# Designing a minibinder for an XRE family transcriptional regulator

The target is an XRE family transcriptional regulator from Bacteroidota, possibly a single domain of it.

Target sequence: MTTIRFTVGKTSTGFDAYYENNGSIVAVTTGDTMTELRHNALEAYNLYAVEAGRKAINIENISFEFDLPSFFEYYPVISAKALSARVGINNTLLSQYVTGIKKPSAKQVNRILTEVKAIGKELSEIELA

Starting binder: SRSKRLIKSFNKRLLAASEEVDDYAERNGGLTYEEEQGALAALVRMYLDFKAELKIVLAEEAQ

All structures and mutation effects here come from computer predictions, not measurements.

## Step 1: V44Y

Is the target predicted to be bound less tightly after V44Y? Yes, far less tightly. Val44, on the binder's second helix, rests against the target's strand residues Asp16 and Thr30. Tyrosine keeps Asp16 but trades Thr30 for Ala17 and Val28. The binder's Tyr47 gains a hydrogen bond to target Thr29, yet it and binder Leu40 and Leu43 all lose packing, suggesting that the bulky ring unsettles its neighbours.

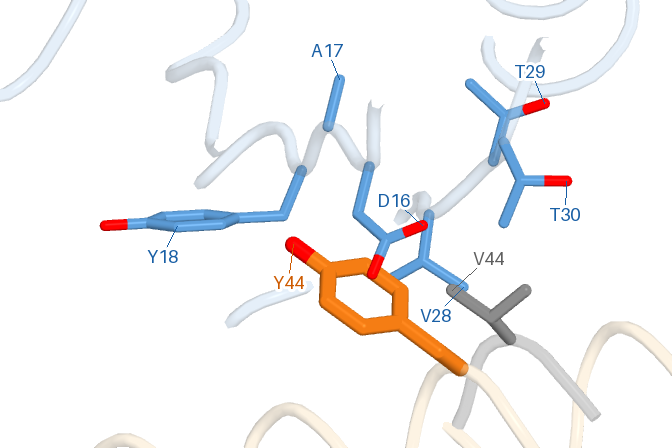
V44Y beside target Asp16, Ala17, Val28 and Thr30, with the old side chain gray, the new one orange and target residues blue. Here and below, any dashes link polar atoms that lie close in one sampled model; the discussion ignores those that don't recur across predictions.

## Step 2: L48D

Might L48D make this a weaker binder in the model? Yes, much weaker. Leu48, a turn further along the second helix, lies against target Thr30, which aspartate hardly reaches. A negative charge at the interface without a partner is probably costly.

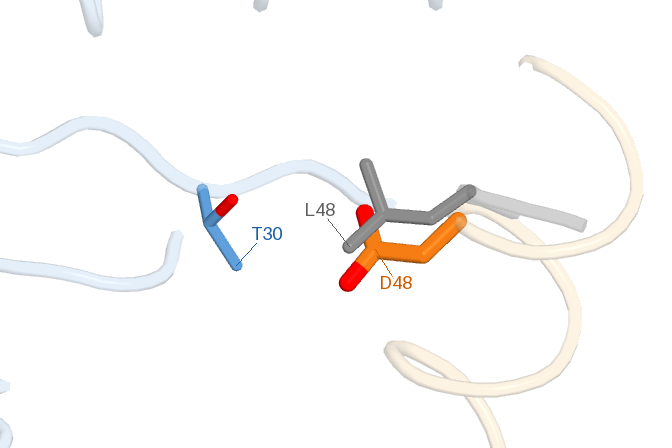
L48D with target Thr30.

## Step 3: Y47S

Does Y47S weaken or strengthen the predicted association? It weakens it. From the second helix, Tyr47 spans the target's strand residues Val28 and Thr29 and its helical Ala44. Serine hydrogen-bonds to the Val28 backbone, which apparently cannot replace the ring's broad packing.

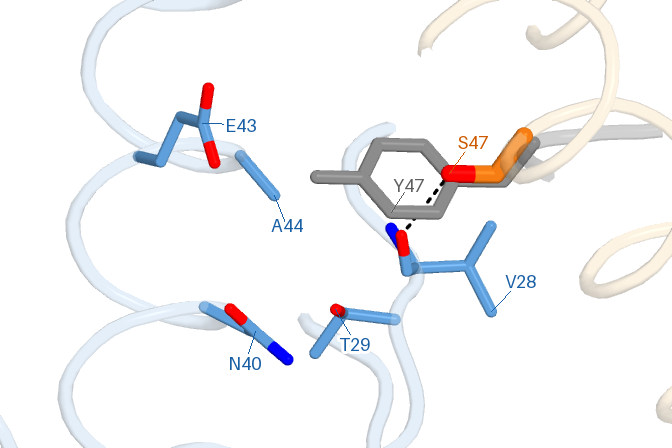
Y47S among target Val28, Thr29 and Ala44.

## Step 4: L15D and V44I

Which way does computed binding move with L15D and V44I? Sharply downward. Position 15, on the binder's first helix, only grazes the target strand around Ile25 and Val26 with either side chain. Ile44 adds target Val28 and Thr29 to valine's contacts, while binder Leu14 loses target Ala27 and Val28. The new charge, the extra bulk or both could be responsible.

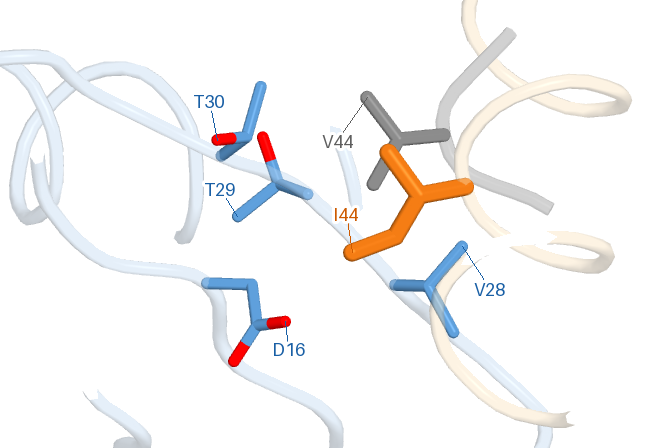
V44I with target Asp16, Val28, Thr29 and Thr30.

## Step 5: L14K

Would ordering L14K be expected to give a better binder? No, a far worse one. Leu14, on the first helix, covers the target's Val26, Ala27 and Val28. With lysine, the model cannot place the binder reliably. A long, charged side chain plausibly fits poorly against this nonpolar stretch.

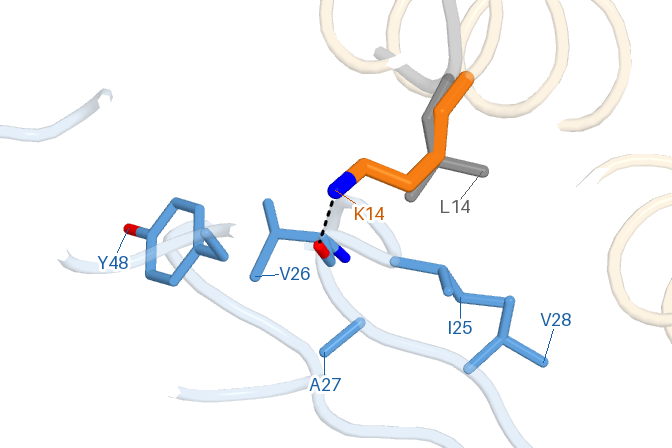
L14K near target Val26, Ala27 and Val28.

## Step 6: N11F and Y47S

Will the modelled grip be looser after N11F and Y47S? Yes, much looser. Asn11, on the first helix, hydrogen-bonds to the backbone of target Leu47 and leans on target Glu51. Phenylalanine cannot make that bond, and serine again removes the ring at binder position 47. No dependable binding arrangement emerges. Since Y47S alone cost less, phenylalanine probably adds to the damage.

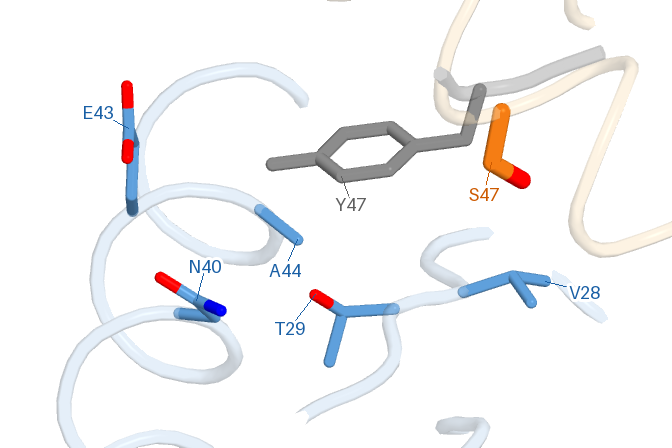
Y47S, from the double mutant, near target Val28, Thr29 and Ala44.

## Step 7: L43Y

Could L43Y leave us with a weaker predicted binder? Yes, a weaker one. At this second-helix position, leucine and tyrosine both press on target Ile25 and Val28, so the contacts do not explain the drop. The larger, more polar ring may suit those aliphatic side chains less well.

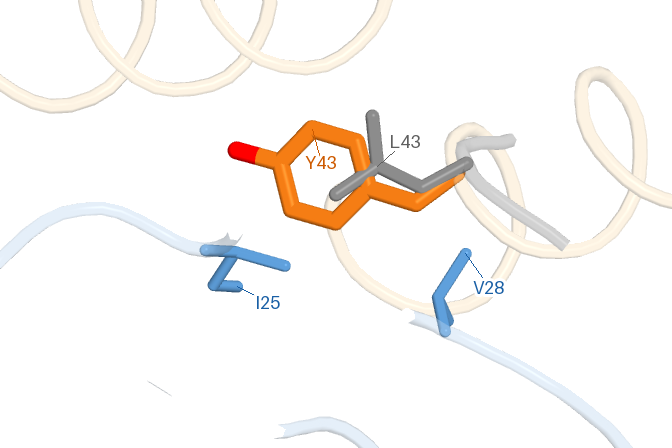
L43Y against target Ile25 and Val28.

## Step 8: D22N

Does D22N weaken or strengthen the computed association? It strengthens it. Asp22, on the first helix, merely brushes the target's Gly23 and Ser24. Asparagine forms a hydrogen bond to the backbone of Gly23, a loop residue. Its neutral amide can donate a hydrogen bond where aspartate's carboxylate cannot, which likely explains the gain. D22N joins the working design.

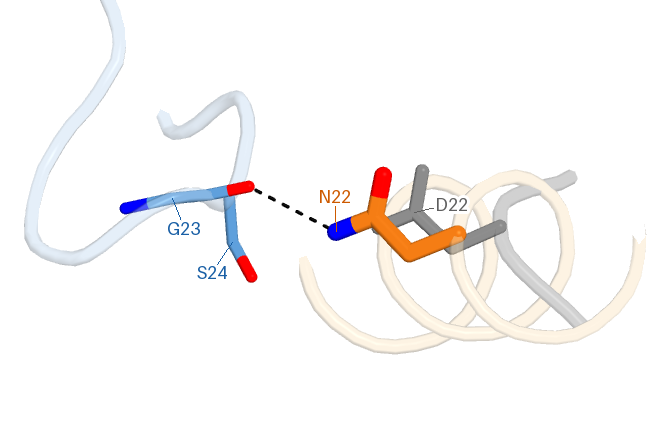
D22N beside target Gly23 and Ser24.

## Step 9: N11S

In which direction does N11S shift predicted binding? Neither, to any real extent. The shorter serine gives up asparagine's bond to the target's Leu47 backbone and only skims target Glu51. That bond therefore seems dispensable. The working design keeps Asn11.

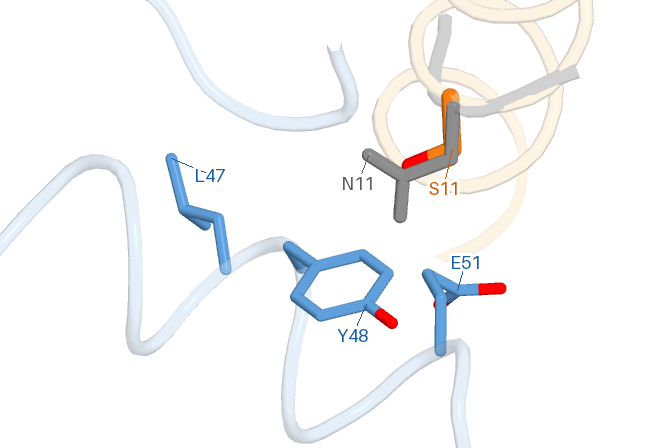
N11S near target Leu47 and Glu51.

## Step 10: L48M

Would L48M be a better binder to order, going by the prediction? No, about an equivalent one. Methionine sits against target Thr30 as leucine does, one nonpolar side chain standing in for another. Leu48 stays.

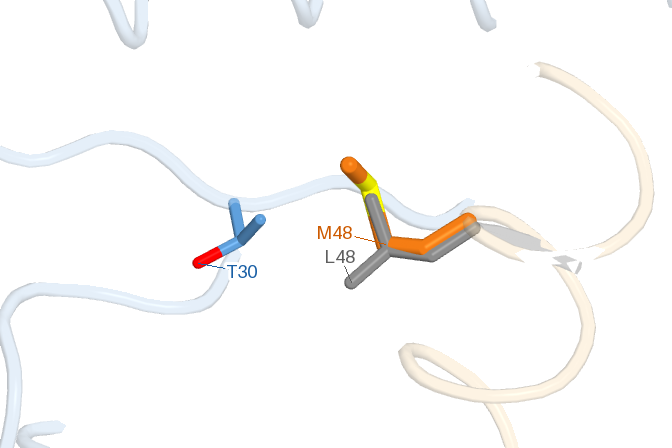
L48M with target Thr30.

## Step 11: L14H

Is the target expected to be held less tightly after L14H? Yes, far less tightly. Leucine's packing on target Val26 through Val28 gives way to an uncertain placement of the binder, as it did with lysine. A rigid polar ring may also be hard to accommodate against this strand.

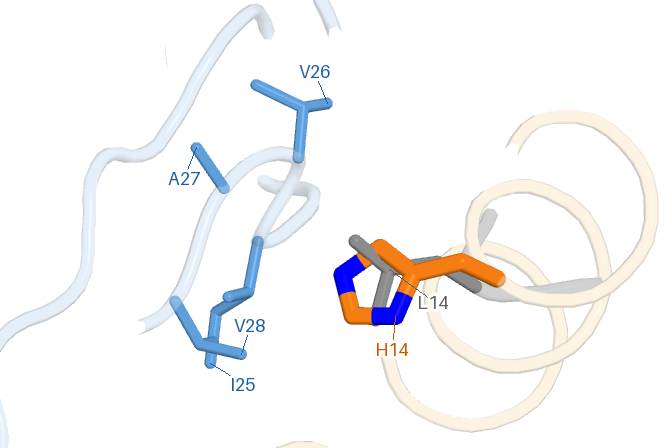
L14H near target Val26, Ala27 and Val28.

## Step 12: K8R and Y47H

Might K8R and Y47H together weaken the modelled binding? No, it stays about the same. On the first helix, Arg8 keeps lysine's packing on target Glu51 and adds a salt bridge to it. His47 loses target Ala44 but still covers Val28 and Thr29, and hydrogen-bonds to the Val28 backbone. Both mutations may be neutral, or they may offset each other. Neither is kept.

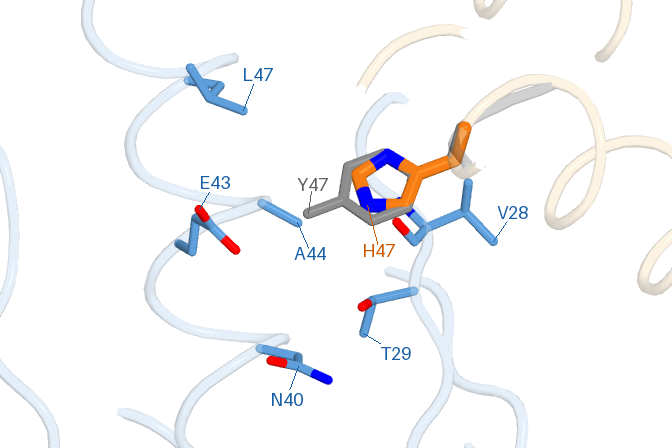
Y47H with target Val28, Thr29 and Ala44.

## Step 13: L48V

Does L48V weaken or strengthen the expected association? It does neither. Valine largely gives up leucine's contact with target Thr30, just as aspartate did. This suggests that aspartate's penalty came from its charge or polarity more than from lost packing. The working design retains Leu48.

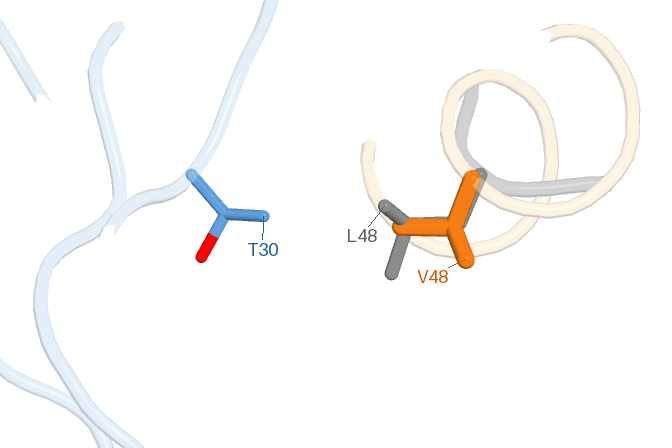
L48V with target Thr30.

## Step 14: E19R

Which way does E19R move the computed binding? It leaves it about level. Both glutamate and arginine have only a glancing contact with target Ser24 from the first helix, so reversing the charge probably matters little at this edge. Glu19 remains.

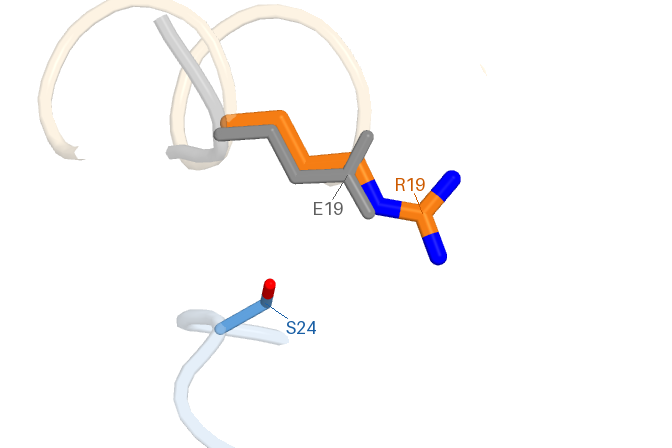
E19R near target Ser24.

## Step 15: L14N and Q37R

Would ordering L14N with Q37R give a better predicted binder? Yes, a better one. Asn14 exchanges leucine's packing for a hydrogen bond to the backbone of target Ile25. On the second helix, Arg37 preserves glutamine's bond to the target's Lys10 backbone and also lies against target Gly9. Binder Tyr33 now meets target Asp67, and binder Leu40 and Val44 both reach target Val28.

Neither mutation was tried alone, so the credit is shared. Still, position 14 evidently need not be hydrophobic: a compact amide with a backbone partner may fit where lysine and histidine did not. Both mutations enter the working design.

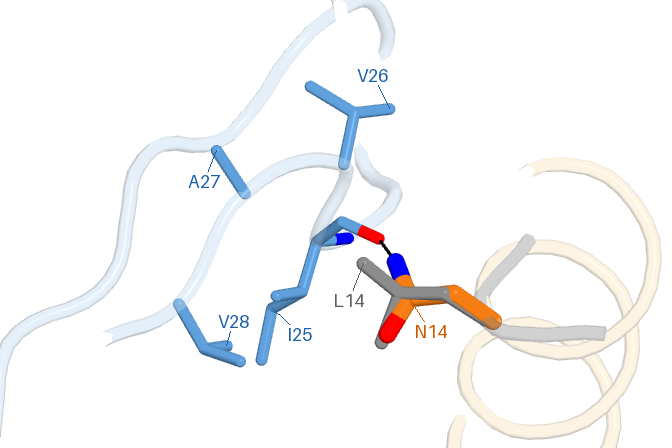
L14N alongside target Ile25, Val26, Ala27 and Val28.

## Step 16: F50R

Will the target be bound less tightly after F50R, according to the model? Yes, much less tightly. Phe50, on the second helix, packs against the target's helical Leu47, whereas arginine finds no stable partner. Binder Ile7, Val44 and Tyr47 pick up contacts, but binder Asn14 loses its bond to target Ile25, and binder Tyr33 its packing on target Asp67. Replacing a hydrophobic anchor with a charge appears to shift the wider interface.

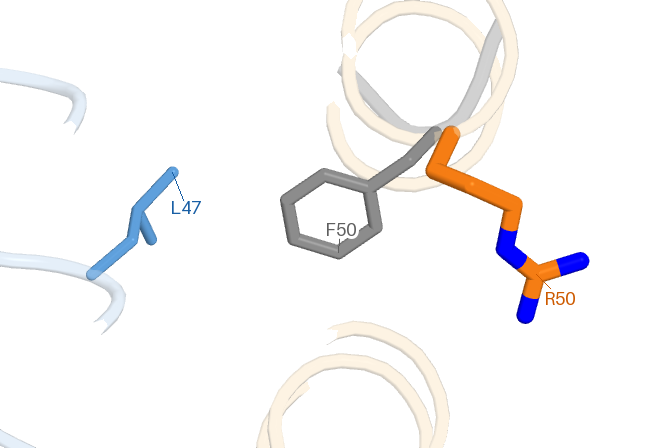
F50R near target Leu47.

## What this target wants from a binder

The best design carries L14N, D22N and Q37R. It is predicted to bind better than the starting binder, with a confidently modelled interface.

Final binder: SRSKRLIKSFNKRNLAASEEVNDYAERNGGLTYEEERGALAALVRMYLDFKAELKIVLAEEAQ

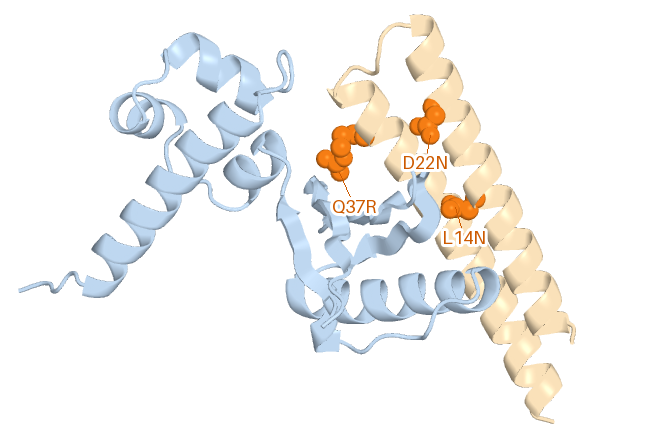
The whole final complex, with the target pale blue, the binder pale orange and side chains that differ from the start as orange spheres.

The predictions favor a well-fitted, largely nonpolar face on the binder's second helix. Leu43 and Val44 lie on the target's strands around Val28, and tyrosine is disfavored at both positions. Position 47 prefers a ring over Val28 and Thr29: tyrosine, or perhaps histidine, tested only with K8R. Phe50 covers target Leu47, while binder position 48 accepts leucine, methionine or valine.

Around that core, the predictions favor hydrogen bonds to the target's backbone. The clearest case is binder Asn22 with target Gly23. Binder Asn14 and Arg37, bonding to target Ile25 and Lys10, are supported as a pair. Binder positions 11 and 19 are more forgiving, tolerating serine and arginine respectively.

The predictions argue against lysine or histidine at binder position 14, serine at 47, aspartate at 48 and arginine at 50. They also disfavor L15D with V44I, and probably phenylalanine at 11. A new contact is not enough in itself, since several disfavored variants gained one while giving up others.